The target is a DUF1844 domain-containing protein from Planctomycetota, or possibly one domain of it: MSETEATILSRLVDPETPTLSEEAARSILAMRFSADDEATMHVLLDKANAGTITPDEQEVADTYERIGHMLALMQSKARLSLKDSPSAA

The starting binder is a nanobody: QVQLQESGGGLVAAGGSLRLSCAASGNIIEFYLVGWYRQAPGKERELVASITVGGFTYYADSVKGRFTISRDNAKNTVYLAMASLKPEDTAVYYCAAKEPSYGRGLVLRLSDYLYWGQGTQVTVSS

The predicted pose of the binder on its target:
């Protein structure tokens, strides 16, 4: 993700503004990468640190990092929204 | 932009366990790649473990299966759980953080743009 993409995503998600409903925030906090994705990324990280990663593999790893960053922004907003939200129960 | 403080080091017998903490302030640690490094006397700092922004982990071969890196985003803290400790693990342990290297590869190198903690001593006796 380029600097421009990161800036656009931050403005879009607006993680410092706690506007998510409790239900939406809990759903976002439950999002996780699959076990297959975790296994794939572990292999790619090993290759990157060993210096054996190919350009195509690097593009896959970069894709995981971009999506991971978007998820982190959304989950930061969700945590803040639950902190500011009155408990429904 | 982020300030890091390690804690949890100490003296432990071989085969024992410790958990190191890296508490962050100034910014949210979950938006950074975080690594634990160690430096034994007379040696260069070496990467021990890292965790990406998306939560994916890497371990050096020398610690795989014994060490676990994790992140508690609610506490703005990264941990290194160390088990089955050996005298060879004796070192000062540092946590470090950097912004993700979009389009440049997922490599956490000493020469990259990093924020560093002050270090915590781990000593493993035989």
């Amino acid at each position: 993700m380029s600097e421009t993409e990161a800036t656009i995503l931050s403005r879009l998600v607006d993680p410092e503004t706690p506007t998510l409903s409790e239900e939406a925030a809990r759903s976002i906090l439950a999002m996780r990468f699959s076990a297959d994705d975790e296994a794939t990324m572990h292999v790619l990280l090993d290759k990157a640190n060993a210096g054996t990663i190919t350009p195509d593999e690097q593009e896959v790893a970069d894709t995981y990092e971009r999506i991971g960053h978007m998820l982190a922004l959304m989950q930061s907003k969700a945590r803040l929204s639950l902190k500011d939200s009155p408990s429904a129960a | 932009q982020v300030q890091l403080q390690e804690s949890g080091g100490g003296l432990v017998a071989a085969g024992g366990s410790l958990r190191l903490s890296c508490a962050a302030s100034g910014n949210i640690i979950e938006f950074y790649l975080v690594g634990w490094y160690r430096q034994a006397p007379g040696k260069e700092r070496e990467l021990v473990a890292s965790i990406t922004v998306g939560g994916f982990t890497y371990y050096a071969d020398s610690v795989k299966g014994r060490f676990t890196i994790s992140r508690d985003n609610a506490k703005n803290t990264v941990y290194l759980a160390m088990a089955s400790l050996k005298p060879e693990d004796t070192a000062v342990y540092y946590c470090a953080a950097k912004e993700p290297s979009y389009g440049r590869g997922l490599v956490l190198r000493l020469s990259d743009y990093l924020y560093w903690g002050q270090g915590t001593q781990v000593t493993v006796s035989s």

The site is mostly helical. It mixes nonpolar target residues such as F33, M41, L45, A72 and L73 with polar and charged ones such as D46, N49, E65 and H69. Numbering runs sequentially along each chain rather than following an antibody scheme.

All structures and effects here come from computed predictions, not measurements. Each trial alters the working design, the best so far, and is compared with it.

## Trial 1

Binder F31 in CDR1 rests against target A72, L73 and S76, while R104 in CDR3 grazes target D62. Are F to N at position 31 and R to N at position 104 likely to make the binder stickier?

Result: No, likely less sticky. The pair yields no reliable pose. Lost aromatic packing may contribute, but the two effects cannot be separated here.

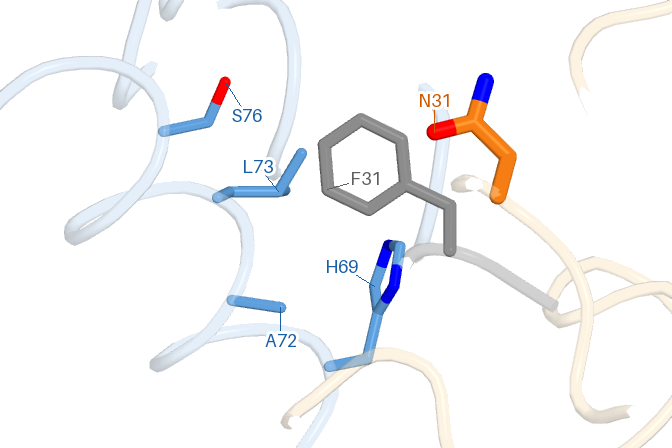
F to N at position 31 near target H69, A72, L73 and S76, with the old side chain gray, the new one orange and target residues blue. Here and below, any dashes link polar atoms that lie close in one sampled model; the discussion ignores those that don't recur across predictions.

## Trial 2

Binder E30 in CDR1 touches target A72 and forms a salt bridge with target R79. With E to I at position 30, would the binder hold on more firmly?

Result: No, less firmly, by prediction. Its placement becomes uncertain, perhaps because isoleucine cannot supply the salt bridge.

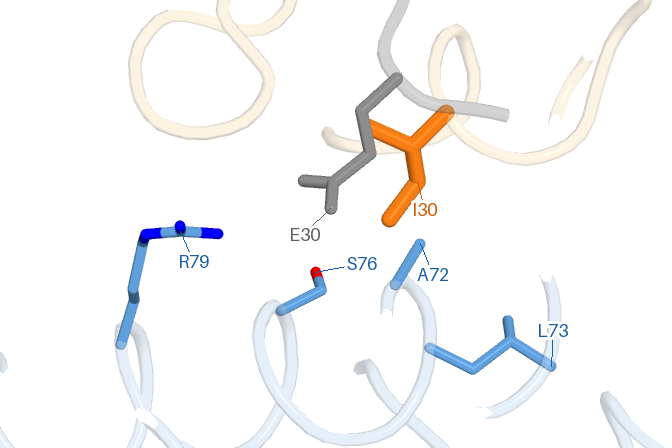
E to I at position 30, near target A72, L73 and R79.

## Trial 3

In CDR3, binder Y102 lies against target A6, R66 and H69, hydrogen bonding to H69, and G103 brushes target D62. What would you expect Y to F at position 102 and G to N at position 103 to do to binding?

Result: Probably weaken it. No dependable pose emerges. Losing either tyrosine's hydroxyl or glycine's flexibility could be responsible.

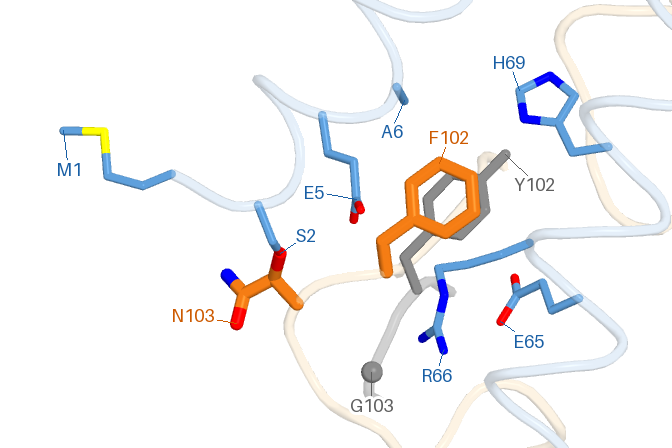
Y to F at position 102 and G to N at position 103, near target A6, R66 and H69.

## Trial 4

Binder F31 covers target A72, L73 and S76. F to N at position 31, alone: keep or toss?

Result: Toss; predicted binding worsens and the pose is unsettled. The starting arrangement seems to rely on the ring's packing.

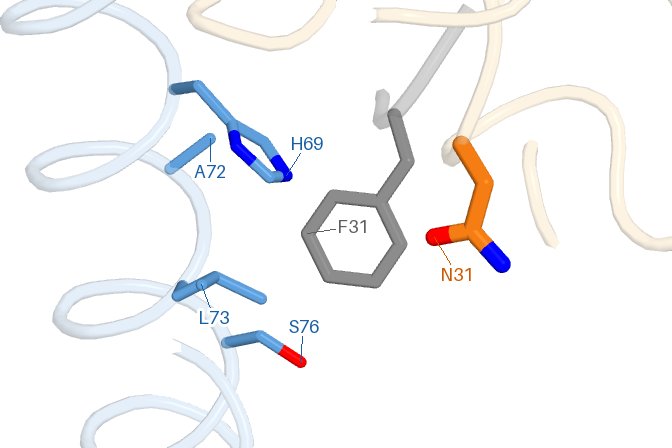
F to N at position 31, near target A72, L73 and S76.

## Trial 5

Binder E30 pairs with target R79, and G54 in CDR2 skims target F33 and G68. Do E to K at position 30 and G to K at position 54 hurt or help?

Result: They hurt predicted binding greatly, leaving no clear pose. K30 may repel target R79, and K54 may lack room.

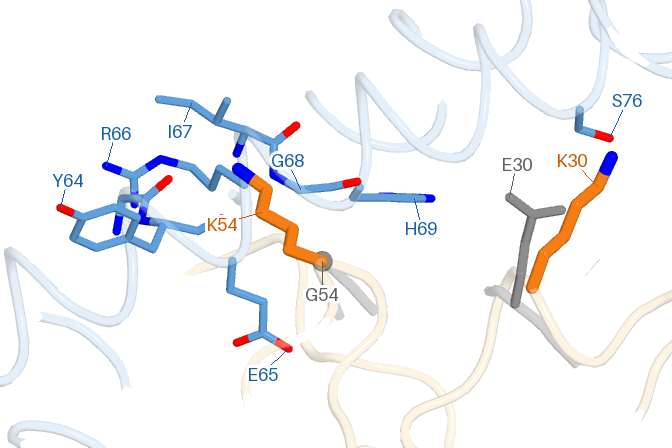
E to K at position 30 and G to K at position 54, laid onto the earlier pose near target G68, H69 and S76.

## Trial 6

In CDR2, binder F56 meets target F33, E38, M41 and Y64, while Y58 meets target L45, D46 and N49. Are F to V at position 56 and Y to V at position 58 likely to make the binder stickier?

Result: No, likely far less sticky, with no trustworthy pose. Two valines probably cannot fill the space of two rings.

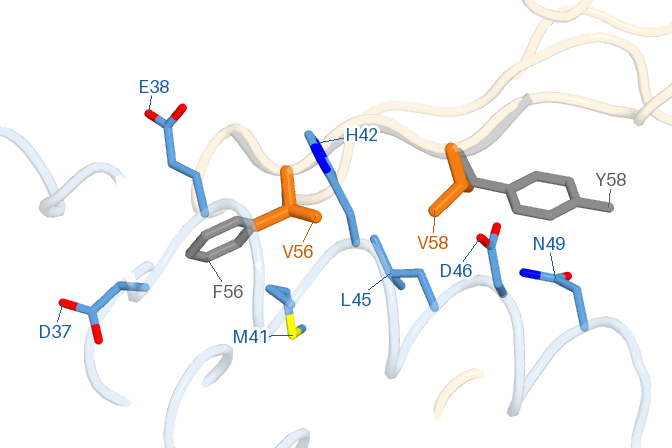
F to V at position 56 and Y to V at position 58, laid onto the earlier pose near target M41, L45 and D46.

## Trial 7

Binder E30 contacts target A72 and R79, and F31 contacts target A72, L73 and S76. With both E to I at position 30 and F to N at position 31, would the binder hold on more firmly?

Result: Yes, far more firmly, by prediction, and this becomes the working design. The pose shifts: I30 settles against target L73, and N31 hydrogen bonds to target H69. Binder T52 and the backbone of V53 gain hydrogen bonds to target E65. Each replacement does worse alone, so together they apparently allow a seating that neither supports separately.

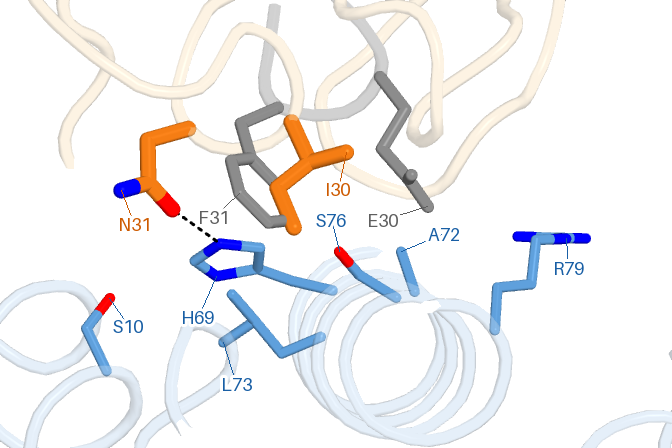
E to I at position 30 and F to N at position 31, near target H69, A72 and L73.

## Trial 8

Binder I30 leans on target L73, and V107 in CDR3 on target A48 and N49. What would you expect I to S at position 30 and V to L at position 107 to do to binding?

Result: Probably weaken it greatly. S30 makes no lasting contact, and L107 only grazes target A48. Packing fades at both places, so either could matter.

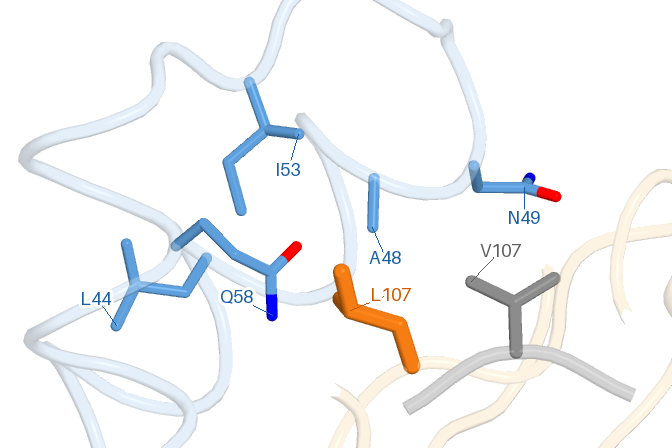
V to L at position 107, near target A48 and N49.

## Trial 9

The backbone of binder G54 hydrogen bonds to target E65, and V107 touches target A48 and N49. G to Y at position 54 with V to N at position 107: keep or toss?

Result: Toss; predicted binding worsens sharply. Y54 meets target F33, G68 and L71 and hydrogen bonds to the F33 backbone, while N107 loses contact. The pose moves, and binder T52 and V53 lose their bonds to target E65, which probably outweighs the gains.

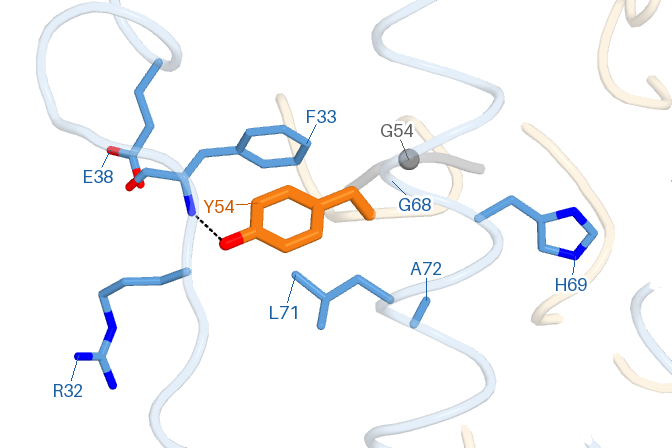
G to Y at position 54, near target F33, G68 and L71.

## Trial 10

Binder G54 bonds to target E65, and Y58 lies against target D46 and N49. Do G to H at position 54 and Y to G at position 58 hurt or help?

Result: They hurt predicted binding badly, and the pose is unresolved. Crowding at 54 and a gap at 58 are both plausible.

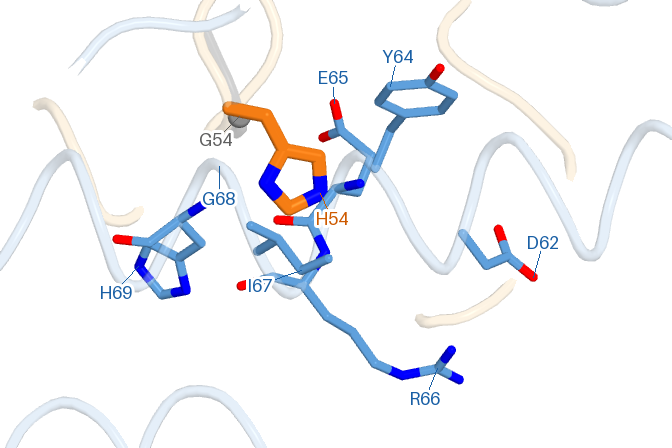
G to H at position 54, laid onto the earlier pose near target E65, G68 and H69.

## Trial 11

Binder G54 sits close enough to target E65 for a backbone hydrogen bond. Is G to Q at position 54 likely to make the binder stickier?

Result: No, likely far less sticky, with no reliable pose. This replacement isolates the position and suggests that the close approach needs glycine's small size or backbone freedom.

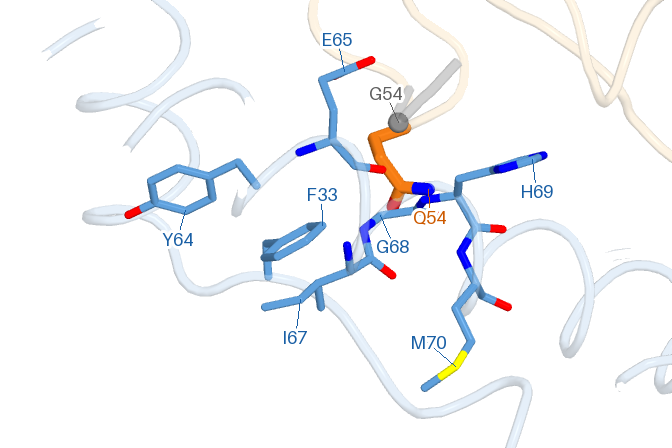
G to Q at position 54, laid onto the earlier pose near target E65, G68 and H69.

## Trial 12

Binder Y102 now rests on target E65 and R66. With Y to R at position 102, would the binder hold on more firmly?

Result: Yes, more firmly, by prediction, and R102 joins the working design. It makes no persistent target contact, so the contacts do not explain the gain. Loose attraction to nearby acidic target residues is one possibility.

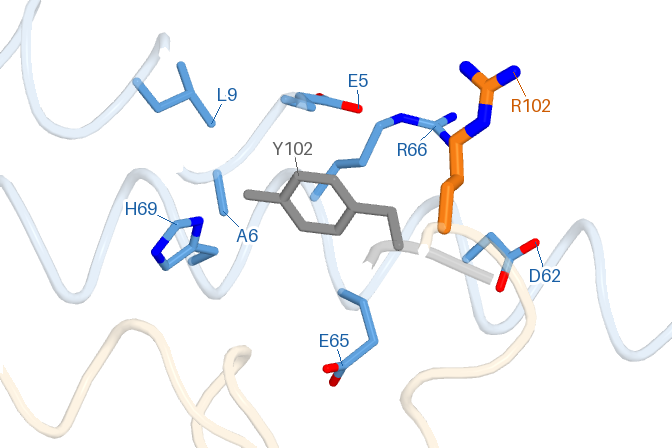
Y to R at position 102, near target D62, E65 and R66.

## Trial 13

Binder I30 touches target L73. What would you expect I to D at position 30 to do to binding?

Result: Probably weaken it greatly. No convincing pose remains, perhaps because a charge is costly to bury beside leucine.

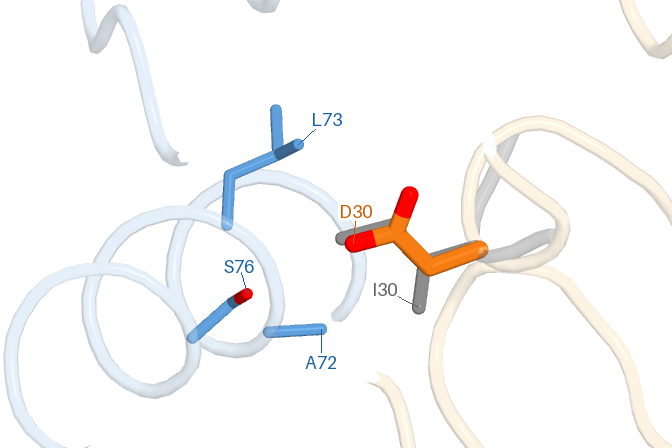
I to D at position 30, laid onto the earlier pose near target A72, L73 and S76.

## Trial 14

Binder R104 has no regular target partner in the working design. R to N at position 104: keep or toss?

Result: Either; predicted binding is about the same, and R104 stays. N104 also lacks a partner, which probably explains the tolerance.

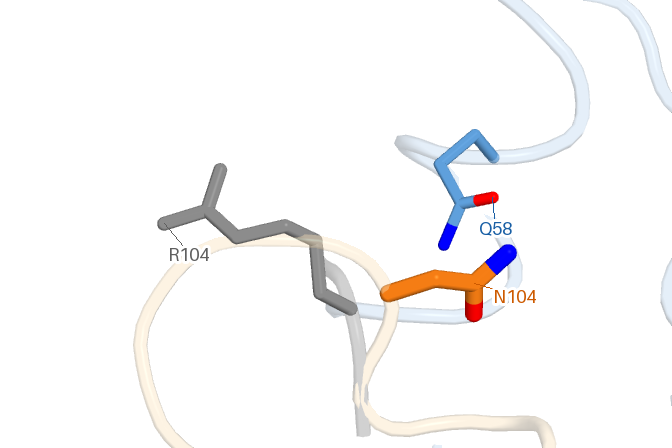
R to N at position 104, near target Q58.

## Trial 15

Neither R104 nor Y113 in the binder's CDR3 consistently touches the target. Do R to N at position 104 and Y to D at position 113 hurt or help?

Result: Neither, by prediction, and the working design stands. Both new residues also stay clear of the target, presumably facing solvent.

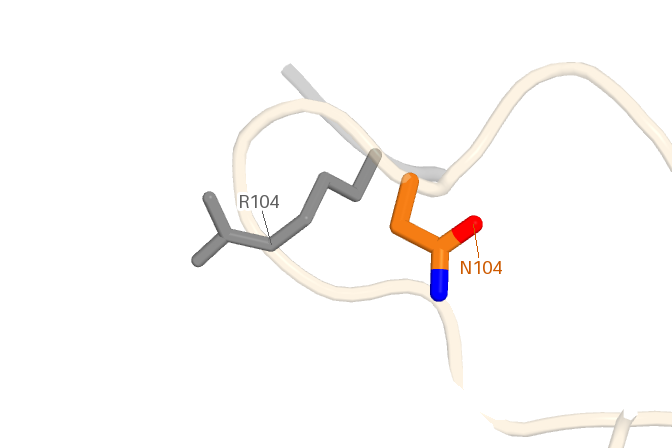
R to N at position 104, with no target residue close enough to draw.

## Trial 16

Binder T57 in CDR2 brushes target L45, and Y58 meets target D46 and N49. Are T to I at position 57 and Y to H at position 58 likely to make the binder stickier?

Result: No, likely far less sticky, and the pose is uncertain. Histidine's smaller ring may cover too little, though I57 could also be responsible.

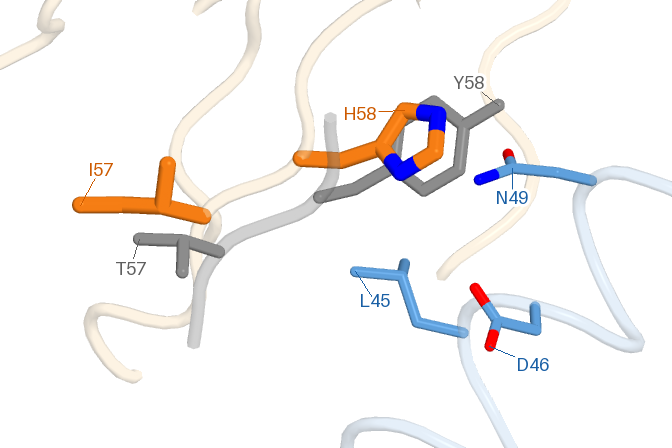
T to I at position 57 and Y to H at position 58, near target L45, D46 and N49.

## Trial 17

Binder I28 in CDR1 lightly touches target S10, P15, E16 and L73, while Y113 has no stable partner. With I to S at position 28 and Y to D at position 113, would the binder hold on more firmly?

Result: Yes, more firmly, by prediction, and both join the working design. Neither new residue holds a target contact, but binder Y58 gains packing against target L45. The earlier neutral trial containing D113 hints that S28 matters more, but S28 is never tested alone and the mechanism is unclear.

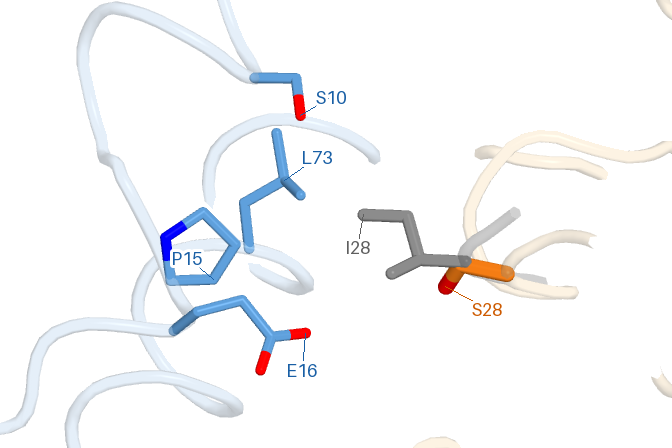
I to S at position 28, near target S10, P15, E16 and L73.

## Trial 18

Binder N31 hydrogen bonds to target H69. What would you expect N to F at position 31 to do to binding?

Result: Probably weaken it. The ring reaches target A6 and S10 rather than its original patch, and the hydrogen bond disappears. This pose seems to suit the smaller polar residue.

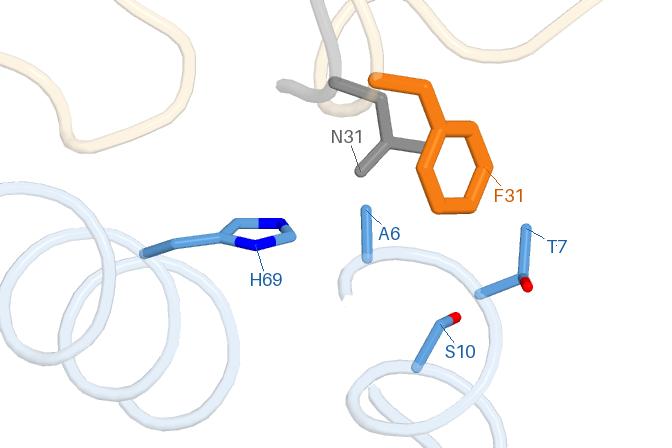
N to F at position 31, near target A6, S10 and H69.

## Trial 19

Binder I30 lies against target A72 and L73, and G105 in CDR3 skims target E65. I to G at position 30 with G to S at position 105: keep or toss?

Result: Either; predicted binding is about the same, so neither is carried forward. G30 loses contact, and S105 grazes target D62 and E65. Binder N31, Y58 and L106 also lose their links to target H69, L45 and A48, respectively. The contacts do not explain this tolerance, but it suggests that I30's packing and N31's bond are not indispensable.

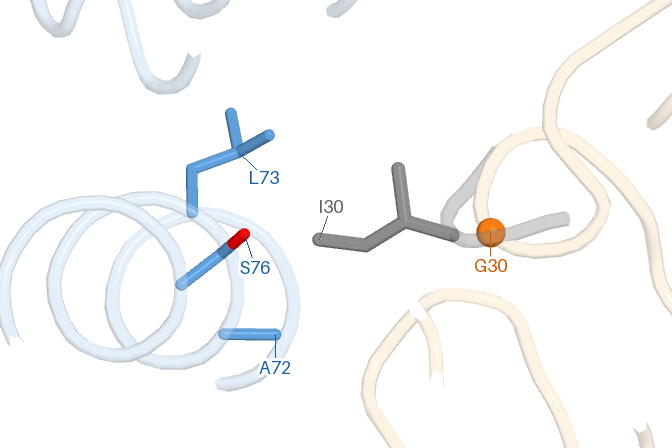
I to G at position 30, near target A72, L73 and S76.

## What the target wants

The best design overall comes from trial 17: QVQLQESGGGLVAAGGSLRLSCAASGNSIINYLVGWYRQAPGKERELVASITVGGFTYYADSVKGRFTISRDNAKNTVYLAMASLKPEDTAVYYCAAKEPSRGRGLVLRLSDDLYWGQGTQVTVSS

It carries S28, I30, N31, R102 and D113, and is predicted to bind far better than the start, with a confidently modelled interface.

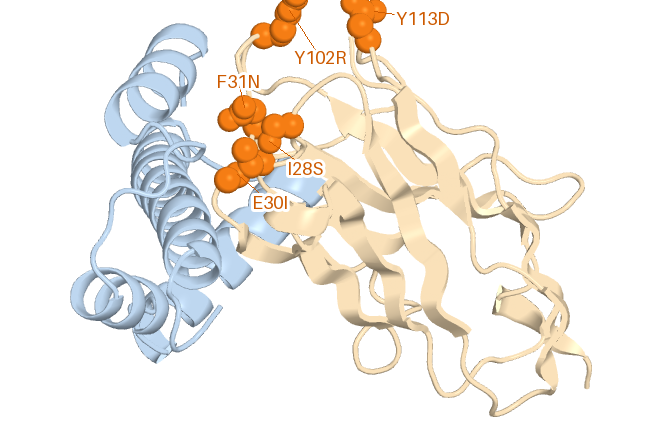
The final complex, with the target pale blue, the binder pale orange and side chains that differ from the start as orange spheres.

The predictions favor a close fit of binder CDR2 against target E65, with hydrogen bonds from T52 and the backbones of V53 and G54. Position 54 does best as glycine, since every variant with a larger residue there fares far worse.

They also favor keeping aromatic binder F56 against target F33, M41 and Y64, and Y58 against target L45, D46 and N49, although these are only changed in pairs. Nonpolar binder V107, likewise never changed alone, covers target A48 and N49. Binder L106, packed near target L45 and A61, and the salt bridge from binder K64 to target D46 contribute contacts but go untested.

In CDR1, the predictions favor I30 and N31 together, beside target L73 and H69. Glycine at 30 is tolerated alongside S105, but aspartate there and a return to phenylalanine at 31 are best avoided. Binder position 102 favors arginine over tyrosine despite making no lasting contact, while 104 and 113 accept the polar replacements tried.